Q: The target is a trypsin-like serine protease from Coriobacteriia, with this sequence: MYEPSKHIATYHIAGFQHWDGALILDQLKPGTPLTLAIEPDNPYDPEAVALFFDSVKLGYIPASESSLPFLMSYFGHDVFELRVLQIDSQATPWKQVRVGLYIKDKR

The starting binder is a nanobody (VHH): QLQLVESGGGLVQAGGSLRLSCTASGSALGMGWFRQGPGKEREFVAVIIVERGTTYYVDSVKGRFTISRDNAKNTLYLQMNSLKSEDTAVYYCAAQENIFFDFDYWGKGTRVTVSS

The two are predicted to dock like this:
């Protein structure tokens, strides 16, 4: 069921080039839902939030933008949605996928 | 601080080949080549992910350019074959040390001119 959601941020998936997202780029479309998982032991960002399509890791929410999603997920609050907004296969690999962070209206 | 030094640029006829080199002073997670043609914005050409060996190319160079790396020497290469006039640009070596940051370390560039 599609839920009305409030868009609150847009960014490119950080580190996309380091994972297998390019192999499944043709399965990603505007509106594709993504899942998140926190990585509190990440050596580069203690508030790292990883992004997945099914079981394929795509990269991260940018470190400058990850604190709020990290904290909510850390405390067990499922109040955010992540969706693909744009695919640009001709861009640099770390700019090929833009995503939107949304707050669920009917939480 | 990571330093990058390019070499191998020059003047070449269309259809010819050149090999660019870039020596890095330290380790990186990703390395790549970017170029800026006359009157154009800088564009990515090729990137290699050091640990996994994964490579990426802009479509206009696929099948003609090959990125590679000698891990022991911290040296990045770009083999450019079947060169076209539109490949004329200043070519920059770039590196990424942190998975969350863009390519933040850049060489001074090496000029490639392809004449018809």
């Amino acid at each position: 069921m599609y839920e009305p959601s409030k868009h609150i941020a847009t960014y490119h998936i950080a580190g996309f080039q380091h994972w297998d997202g390019a192999l499944i780029l043709d399965q990603l479309k505007p509106g594709t839902p993504l899942t998140l998982a926190i990585e509190p032991d990440n050596p580069y960002d203690p508030e790292a939030v990883a992004l997945f399509f099914d079981s394929v890791k795509l990269g991260y929410i940018p470190a400058s933008e990850s604190s709020l999603p990290f904290l909510m997920s850390y405390f067990g609050h499922d109040v955010f949605e992540l969706r693909v907004l744009q695919i640009d296969s001709q861009a640099t690999p770390w700019k090929q996928v833009r995503v939107g962070l949304y707050i669920k209206d009917k939480r | 601080q990571l330093q990058l030094v390019e070499s191998g640029g020059g003047l070449v006829q269309a259809g010819g080949s050149l090999r660019l080199s870039c020596t890095a002073s330290g380790s990186a997670l990703g390395m790549g080549w970017f170029r800026q043609g006359p009157g154009k914005e800088r564009e990515f050409v090729a990137v290699i992910i050091v640990e996994r060996g994964t490579t990426y190319y802009v479509d206009s160079v696929k099948g003609r350019f090959t990125i590679s790396r000698d891990n022991a020497k911290n040296t990045l290469y770009l083999q450019m074959n079947s060169l076209k006039s539109e490949d004329t640009a200043v070519y920059y070596c770039a590196a990424q040390e942190n998975i969350f940051f863009d390519f933040d370390y850049w060489g001074k560039g090496t000029r490639v001119t392809v004449s018809s």

Where do the two meet?

A: The site includes the target's helical residues Q17, H18 and D20, a patch around its loop residue Y44 and strand residue Y60, and a loop carrying Q90, P93 and W94. Numbering runs sequentially along each chain, without an antibody scheme. All structures and outcomes here are computed, with variants judged by an interface score, and none is measured in an experiment.

Q: What does the substitution Y56I do to the nanobody?

A: Y56 hydrogen-bonds to the backbone of target Q17 and rests against both Q17 and P93. The variant is far inferior by the score, so the start remains the running best. No reliable pose emerges, probably because isoleucine supplies neither the hydroxyl nor the broad ring.

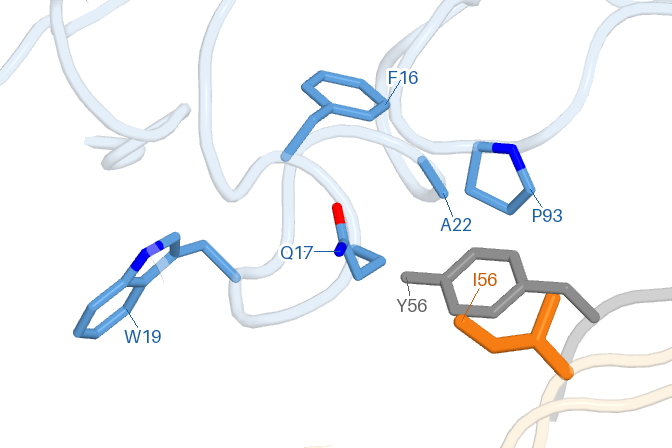
Binder substitution Y56I, with the old side chain gray, the new one orange and target residues, including Q17 and P93, blue. Only one of the repeated predictions is pictured each time, with dashes for its possible hydrogen bonds; only those that persist from model to model count as bonds in the text.

Q: And I99L?

A: I99 nestles against target H18, W19 and Y44. By the score, leucine is inferior. The complex cannot be placed confidently, but since the two residues are isomers, this aromatic surface may be sensitive to where the side chain branches.

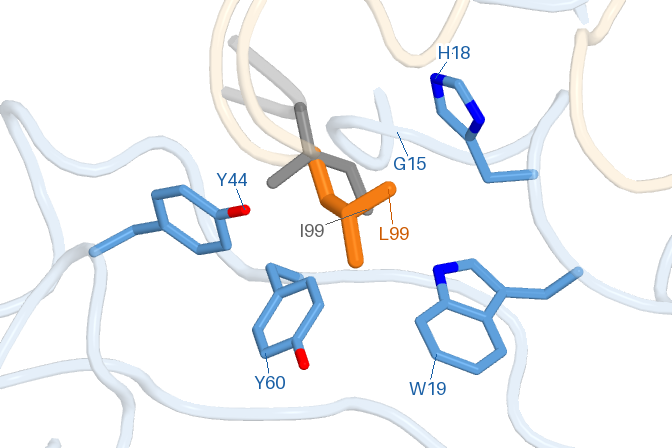
I99L beside target H18, W19, Y44 and Y60.

Q: How does D102E fare?

A: D102 only grazes target W94. This variant is superior by the score and becomes the running best. E102 makes light contact with target W94 and K95, and its extra methylene plausibly brings the negative charge nearer the lysine.

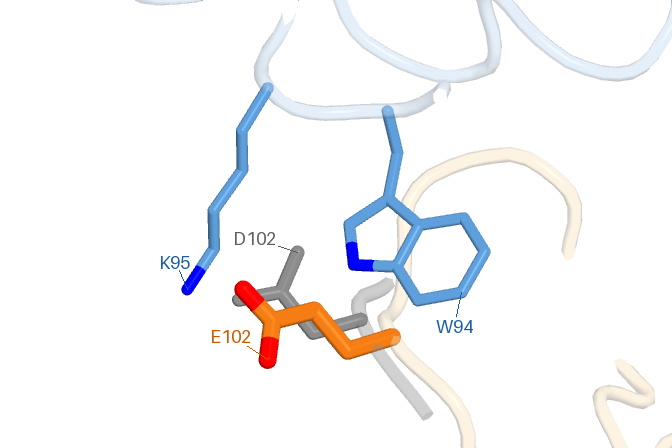
D102E with target W94 and K95.

Q: What happens with R52S?

A: R52 forms a salt bridge with target D20. Replacing it gives a design far inferior by the score to the running best. Serine makes no lasting contact, presumably being too short to reach the aspartate, and it has no charge to pair with it.

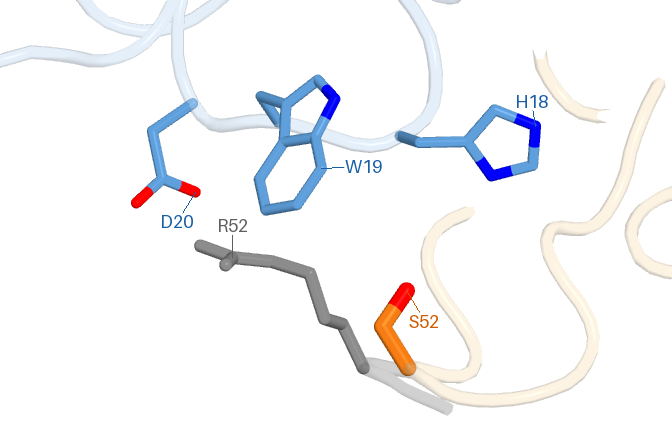
R52S near target H18, W19 and D20.

Q: What about M31L?

A: M31 has no consistent contact with the target. The score rates the variant superior, so L31 joins E102 in the running best. Leucine has no consistent contact either, which leaves the gain unexplained, though better packing within the nanobody is possible.

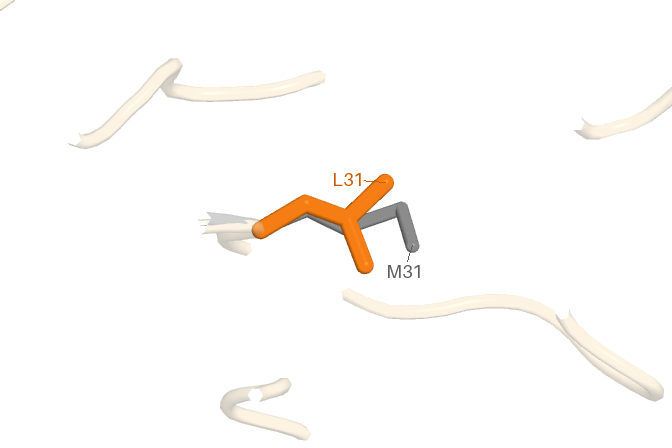
M31L, with no target residue close enough to draw.

Q: How does N98Y compare?

A: N98 lies against target Y44. Tyrosine here is far inferior by the score. It still meets Y44, but binder L29 loses its contact with that ring, suggesting that the small amide supports a local arrangement that tyrosine disturbs.

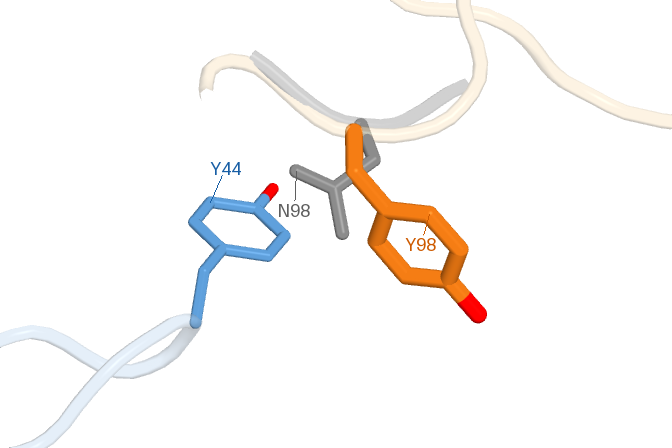
N98Y beside target Y44.

Q: And F100L?

A: F100 sits against target Y44, D45, Y60 and A63. The variant comes out far inferior by the score. Leucine touches the same residues, so the contacts alone do not explain this; a flat aromatic ring may fill the space more completely.

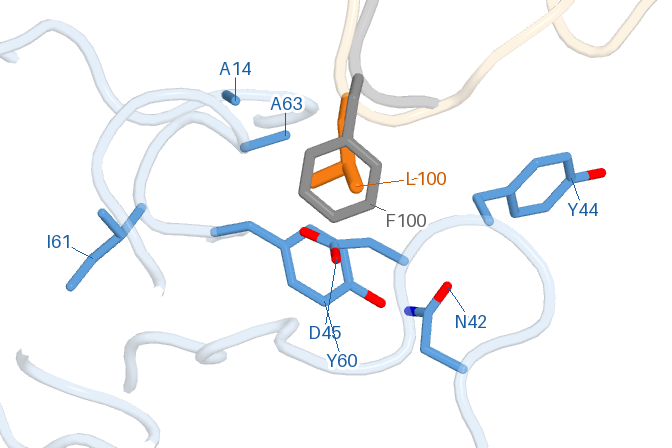
F100L among target Y44, D45, Y60 and A63.

Q: What does E102M do?

A: In the model of the running best, E102 now leans on target W94 and forms a salt bridge with K95. Methionine is inferior by the score. It keeps the W94 contact without the bridge, so the charge probably matters. Elsewhere, binder F44 replaces V47 against target W94, and binder D59 loses its hydrogen bond to target Q90.

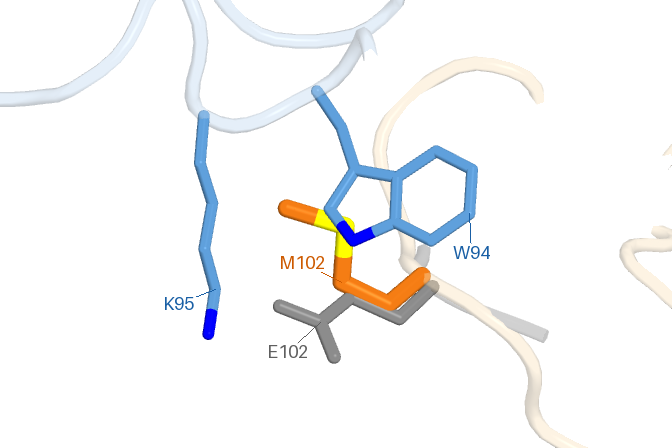
E102M with target W94 and K95.

Q: What about I49Y?

A: I49 presses against target Q17 and H18. By the score this substitution is far inferior. It yields no dependable pose, and a reasonable inference is that the spot suits a compact, nonpolar side chain.

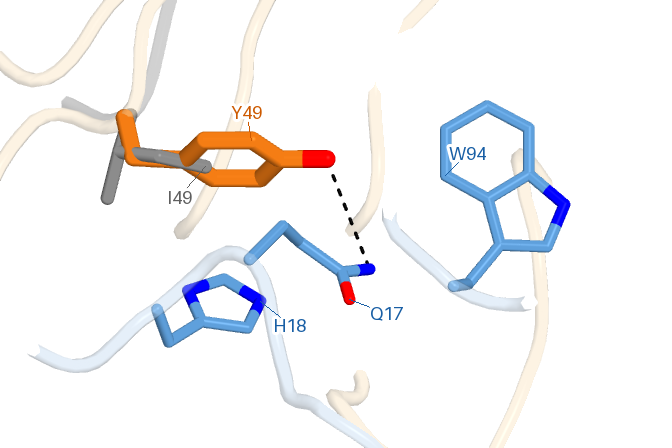
I49Y near target Q17, H18 and W94.

Q: How does V47I+E97T turn out?

A: V47 contacts target W94, while E97 just brushes target Y44. The pair is superior by the score, and both substitutions enter the running best. I47 keeps W94 and also reaches target Q17, T97 still only brushes Y44, and binder Y56 gains contact with target A22. Isoleucine's extra carbon may fill a gap, but neither substitution is tested alone, so neither can take the credit.

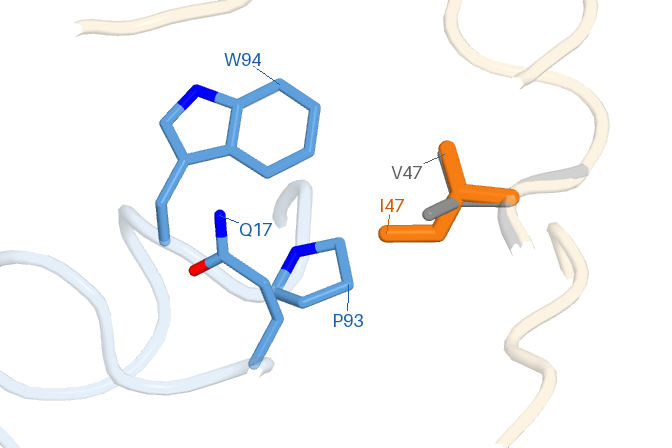
V47I with target Q17, P93 and W94.

Q: And L29M+Q96Y?

A: L29 touches target Y44; Q96 hydrogen-bonds to target Q17 and H18 and rests on the latter. Together the substitutions are far inferior by the score. Both new residues keep those contacts, but binder F44 trades target P93 for W94, and binder I47 and Y56 lose target Q17 and A22, respectively. The interface may shift to accommodate the pair, whose separate effects are unknown.

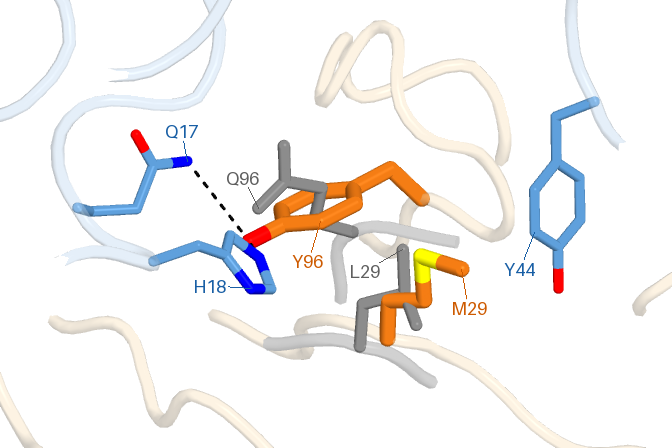
L29M+Q96Y beside target Q17, H18 and Y44.

Q: What happens with F101I?

A: F101 makes no persistent target contact. The variant is about level by the score, and the running best keeps phenylalanine. Isoleucine does not engage the target either, which may explain the tolerance, although binder Y56 loses target A22 and binder E102 loses its bridge to target K95.

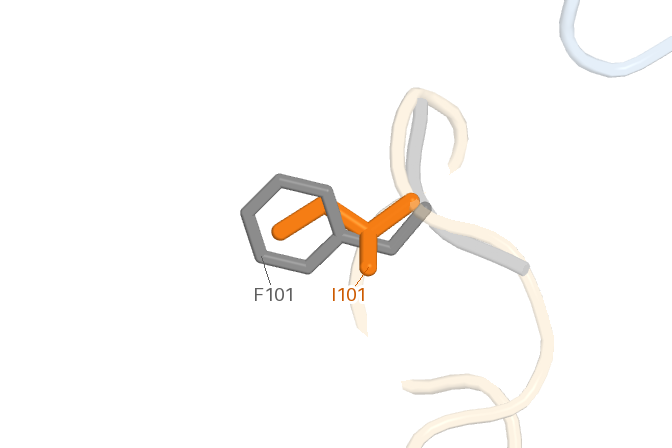
F101I, with no target residue near enough to show.

Q: How does I99D+F100M compare?

A: In the running best, I99 touches target H18, W19, Y44 and Y60, and F100 touches target Y44, D45, Y60 and A63. The score marks this variant as far inferior. D99 hydrogen-bonds to Y60 but gives up H18 and W19, while M100 retains only D45 and A63. Among other shifts, binder F101 gains target A14 and binder L29 loses target Y44. Reduced nonpolar packing on the target's rings is a likely cause, though it cannot be assigned to one substitution.

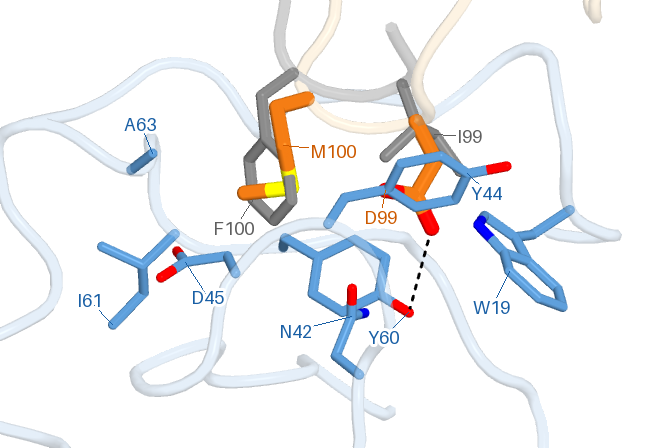
I99D+F100M among target W19, Y44, D45, Y60 and A63.

Q: What about N98F?

A: N98 has target Y44 as its partner. Phenylalanine proves far inferior by the score. The Y44 contact survives, and binder F44 and F100 gain target W94 and A48, respectively. However, binder I47, D59 and E102 lose their respective links to target Q17, Q90 and K95. As with tyrosine, replacing the amide may alter how the loop sits.

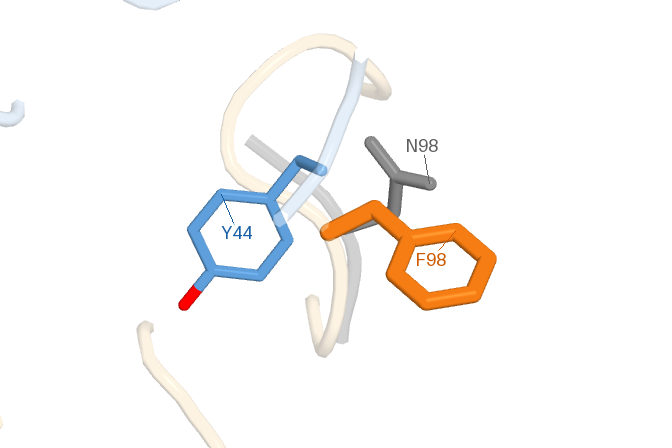
N98F beside target Y44.

Q: And F100R?

A: F100 occupies the patch formed by target Y44, D45, Y60 and A63. With arginine, the design is far inferior by the score. No trustworthy pose is found. Although D45 offers a potential charge partner, the patch seems to prefer a nonpolar ring.

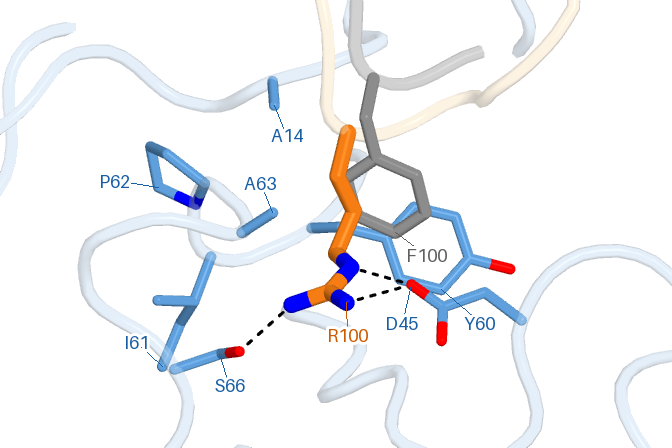
F100R near target D45, Y60 and A63.

Q: What does N98V do?

A: It again replaces the asparagine lying on target Y44. The result is far inferior by the score. Valine keeps that contact and binder F100 gains target A48, but the bridge from binder E102 to target K95 disappears. Since valine is small, bulk alone cannot explain this position; asparagine's polarity or backbone preferences may shape the loop.

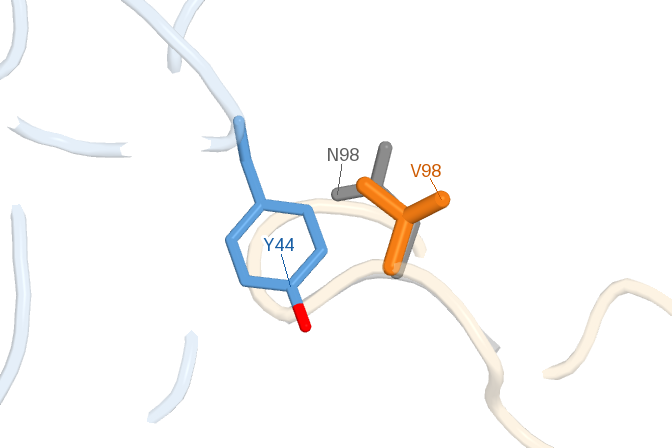
N98V beside target Y44.

Q: How does I49Q fare?

A: I49 supplies a hydrocarbon surface against target Q17 and H18. Glutamine is far inferior by the score. As with tyrosine, the pose is uncertain, consistent with a need for something compact and hydrophobic.

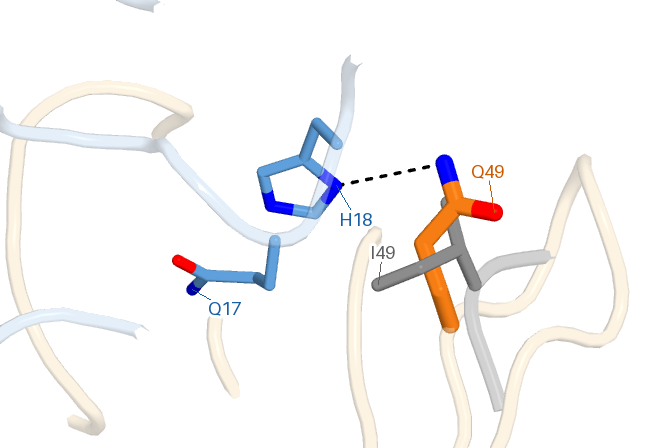
I49Q with target Q17 and H18.

Q: What about G30L?

A: G30 scarcely reaches target H18. By the score, the variant is inferior. Leucine settles against target Q17 and H18, and binder F44 gains target W94. Yet binder Q96 and D59 lose their hydrogen bonds to target Q17 and Q90, and binder E102 loses its salt bridge. The added packing apparently does not repay those polar losses.

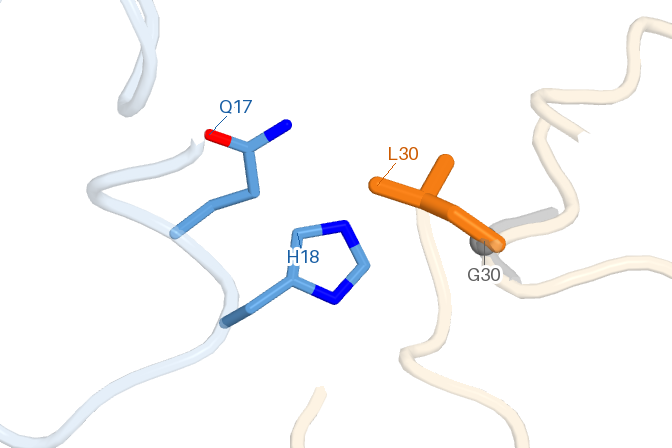
G30L near target Q17 and H18.

Q: And F100G+E102M?

A: F100 covers target Y44, D45, Y60 and A63, while E102 touches target W94 and pairs with K95. This combination is far inferior by the score. It has no convincing pose. E102M alone costs less, which suggests that removing the ring adds to the damage, though F100G is not tested separately.

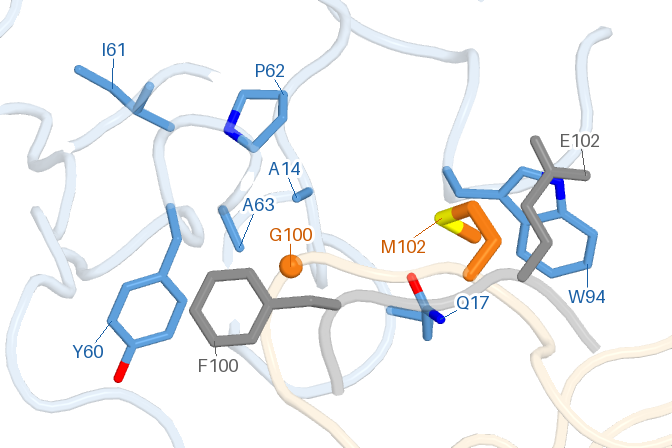
F100G+E102M with target Y60, A63 and W94.

Q: Which design ranks highest overall?

A: The one carrying M31L+V47I+E97T+D102E. It is far superior to the start by the score, and its predicted interface is moderately confident.

Its sequence is: QLQLVESGGGLVQAGGSLRLSCTASGSALGLGWFRQGPGKEREFVAIIIVERGTTYYVDSVKGRFTISRDNAKNTLYLQMNSLKSEDTAVYYCAAQTNIFFEFDYWGKGTRVTVSS

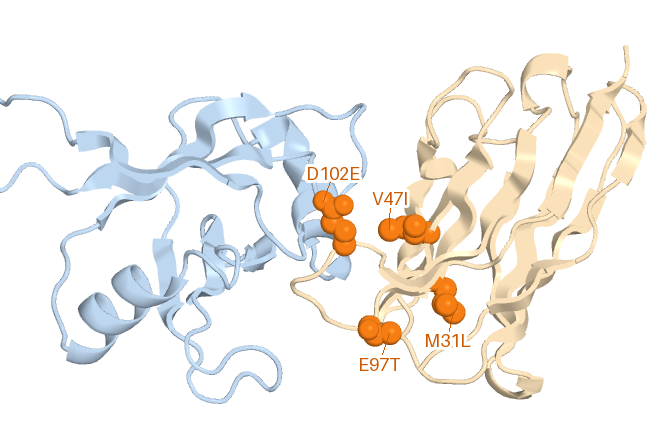
The whole final complex, with the target pale blue, the binder pale orange and side chains that differ from the start as orange spheres.

Q: What does this target want from a binder?

A: The predictions favor closely fitted nonpolar side chains: isoleucine at binder position 99 and phenylalanine at 100 against the target's Y44 and Y60 patch, and isoleucine at 49 against target Q17 and H18. They also favor tyrosine at 56, which offers both a ring and a hydrogen bond to the target backbone, and asparagine at 98 beside target Y44.

Complementary charges are preferred too, with arginine at 52 for target D20 and glutamate at 102 for target K95. Binder L31 is favored without steady contact, and I47 and T97 are supported only as a pair, as is keeping L29 and Q96. Position 101 tolerates isoleucine.

The predictions argue against removing the rings at 56 and 100, neutralizing either charge, putting longer polar residues at 49 or hydrophobic ones at 98, and placing leucine at 30 or 99. They favor added packing where the existing hydrogen bonds and salt bridges survive it.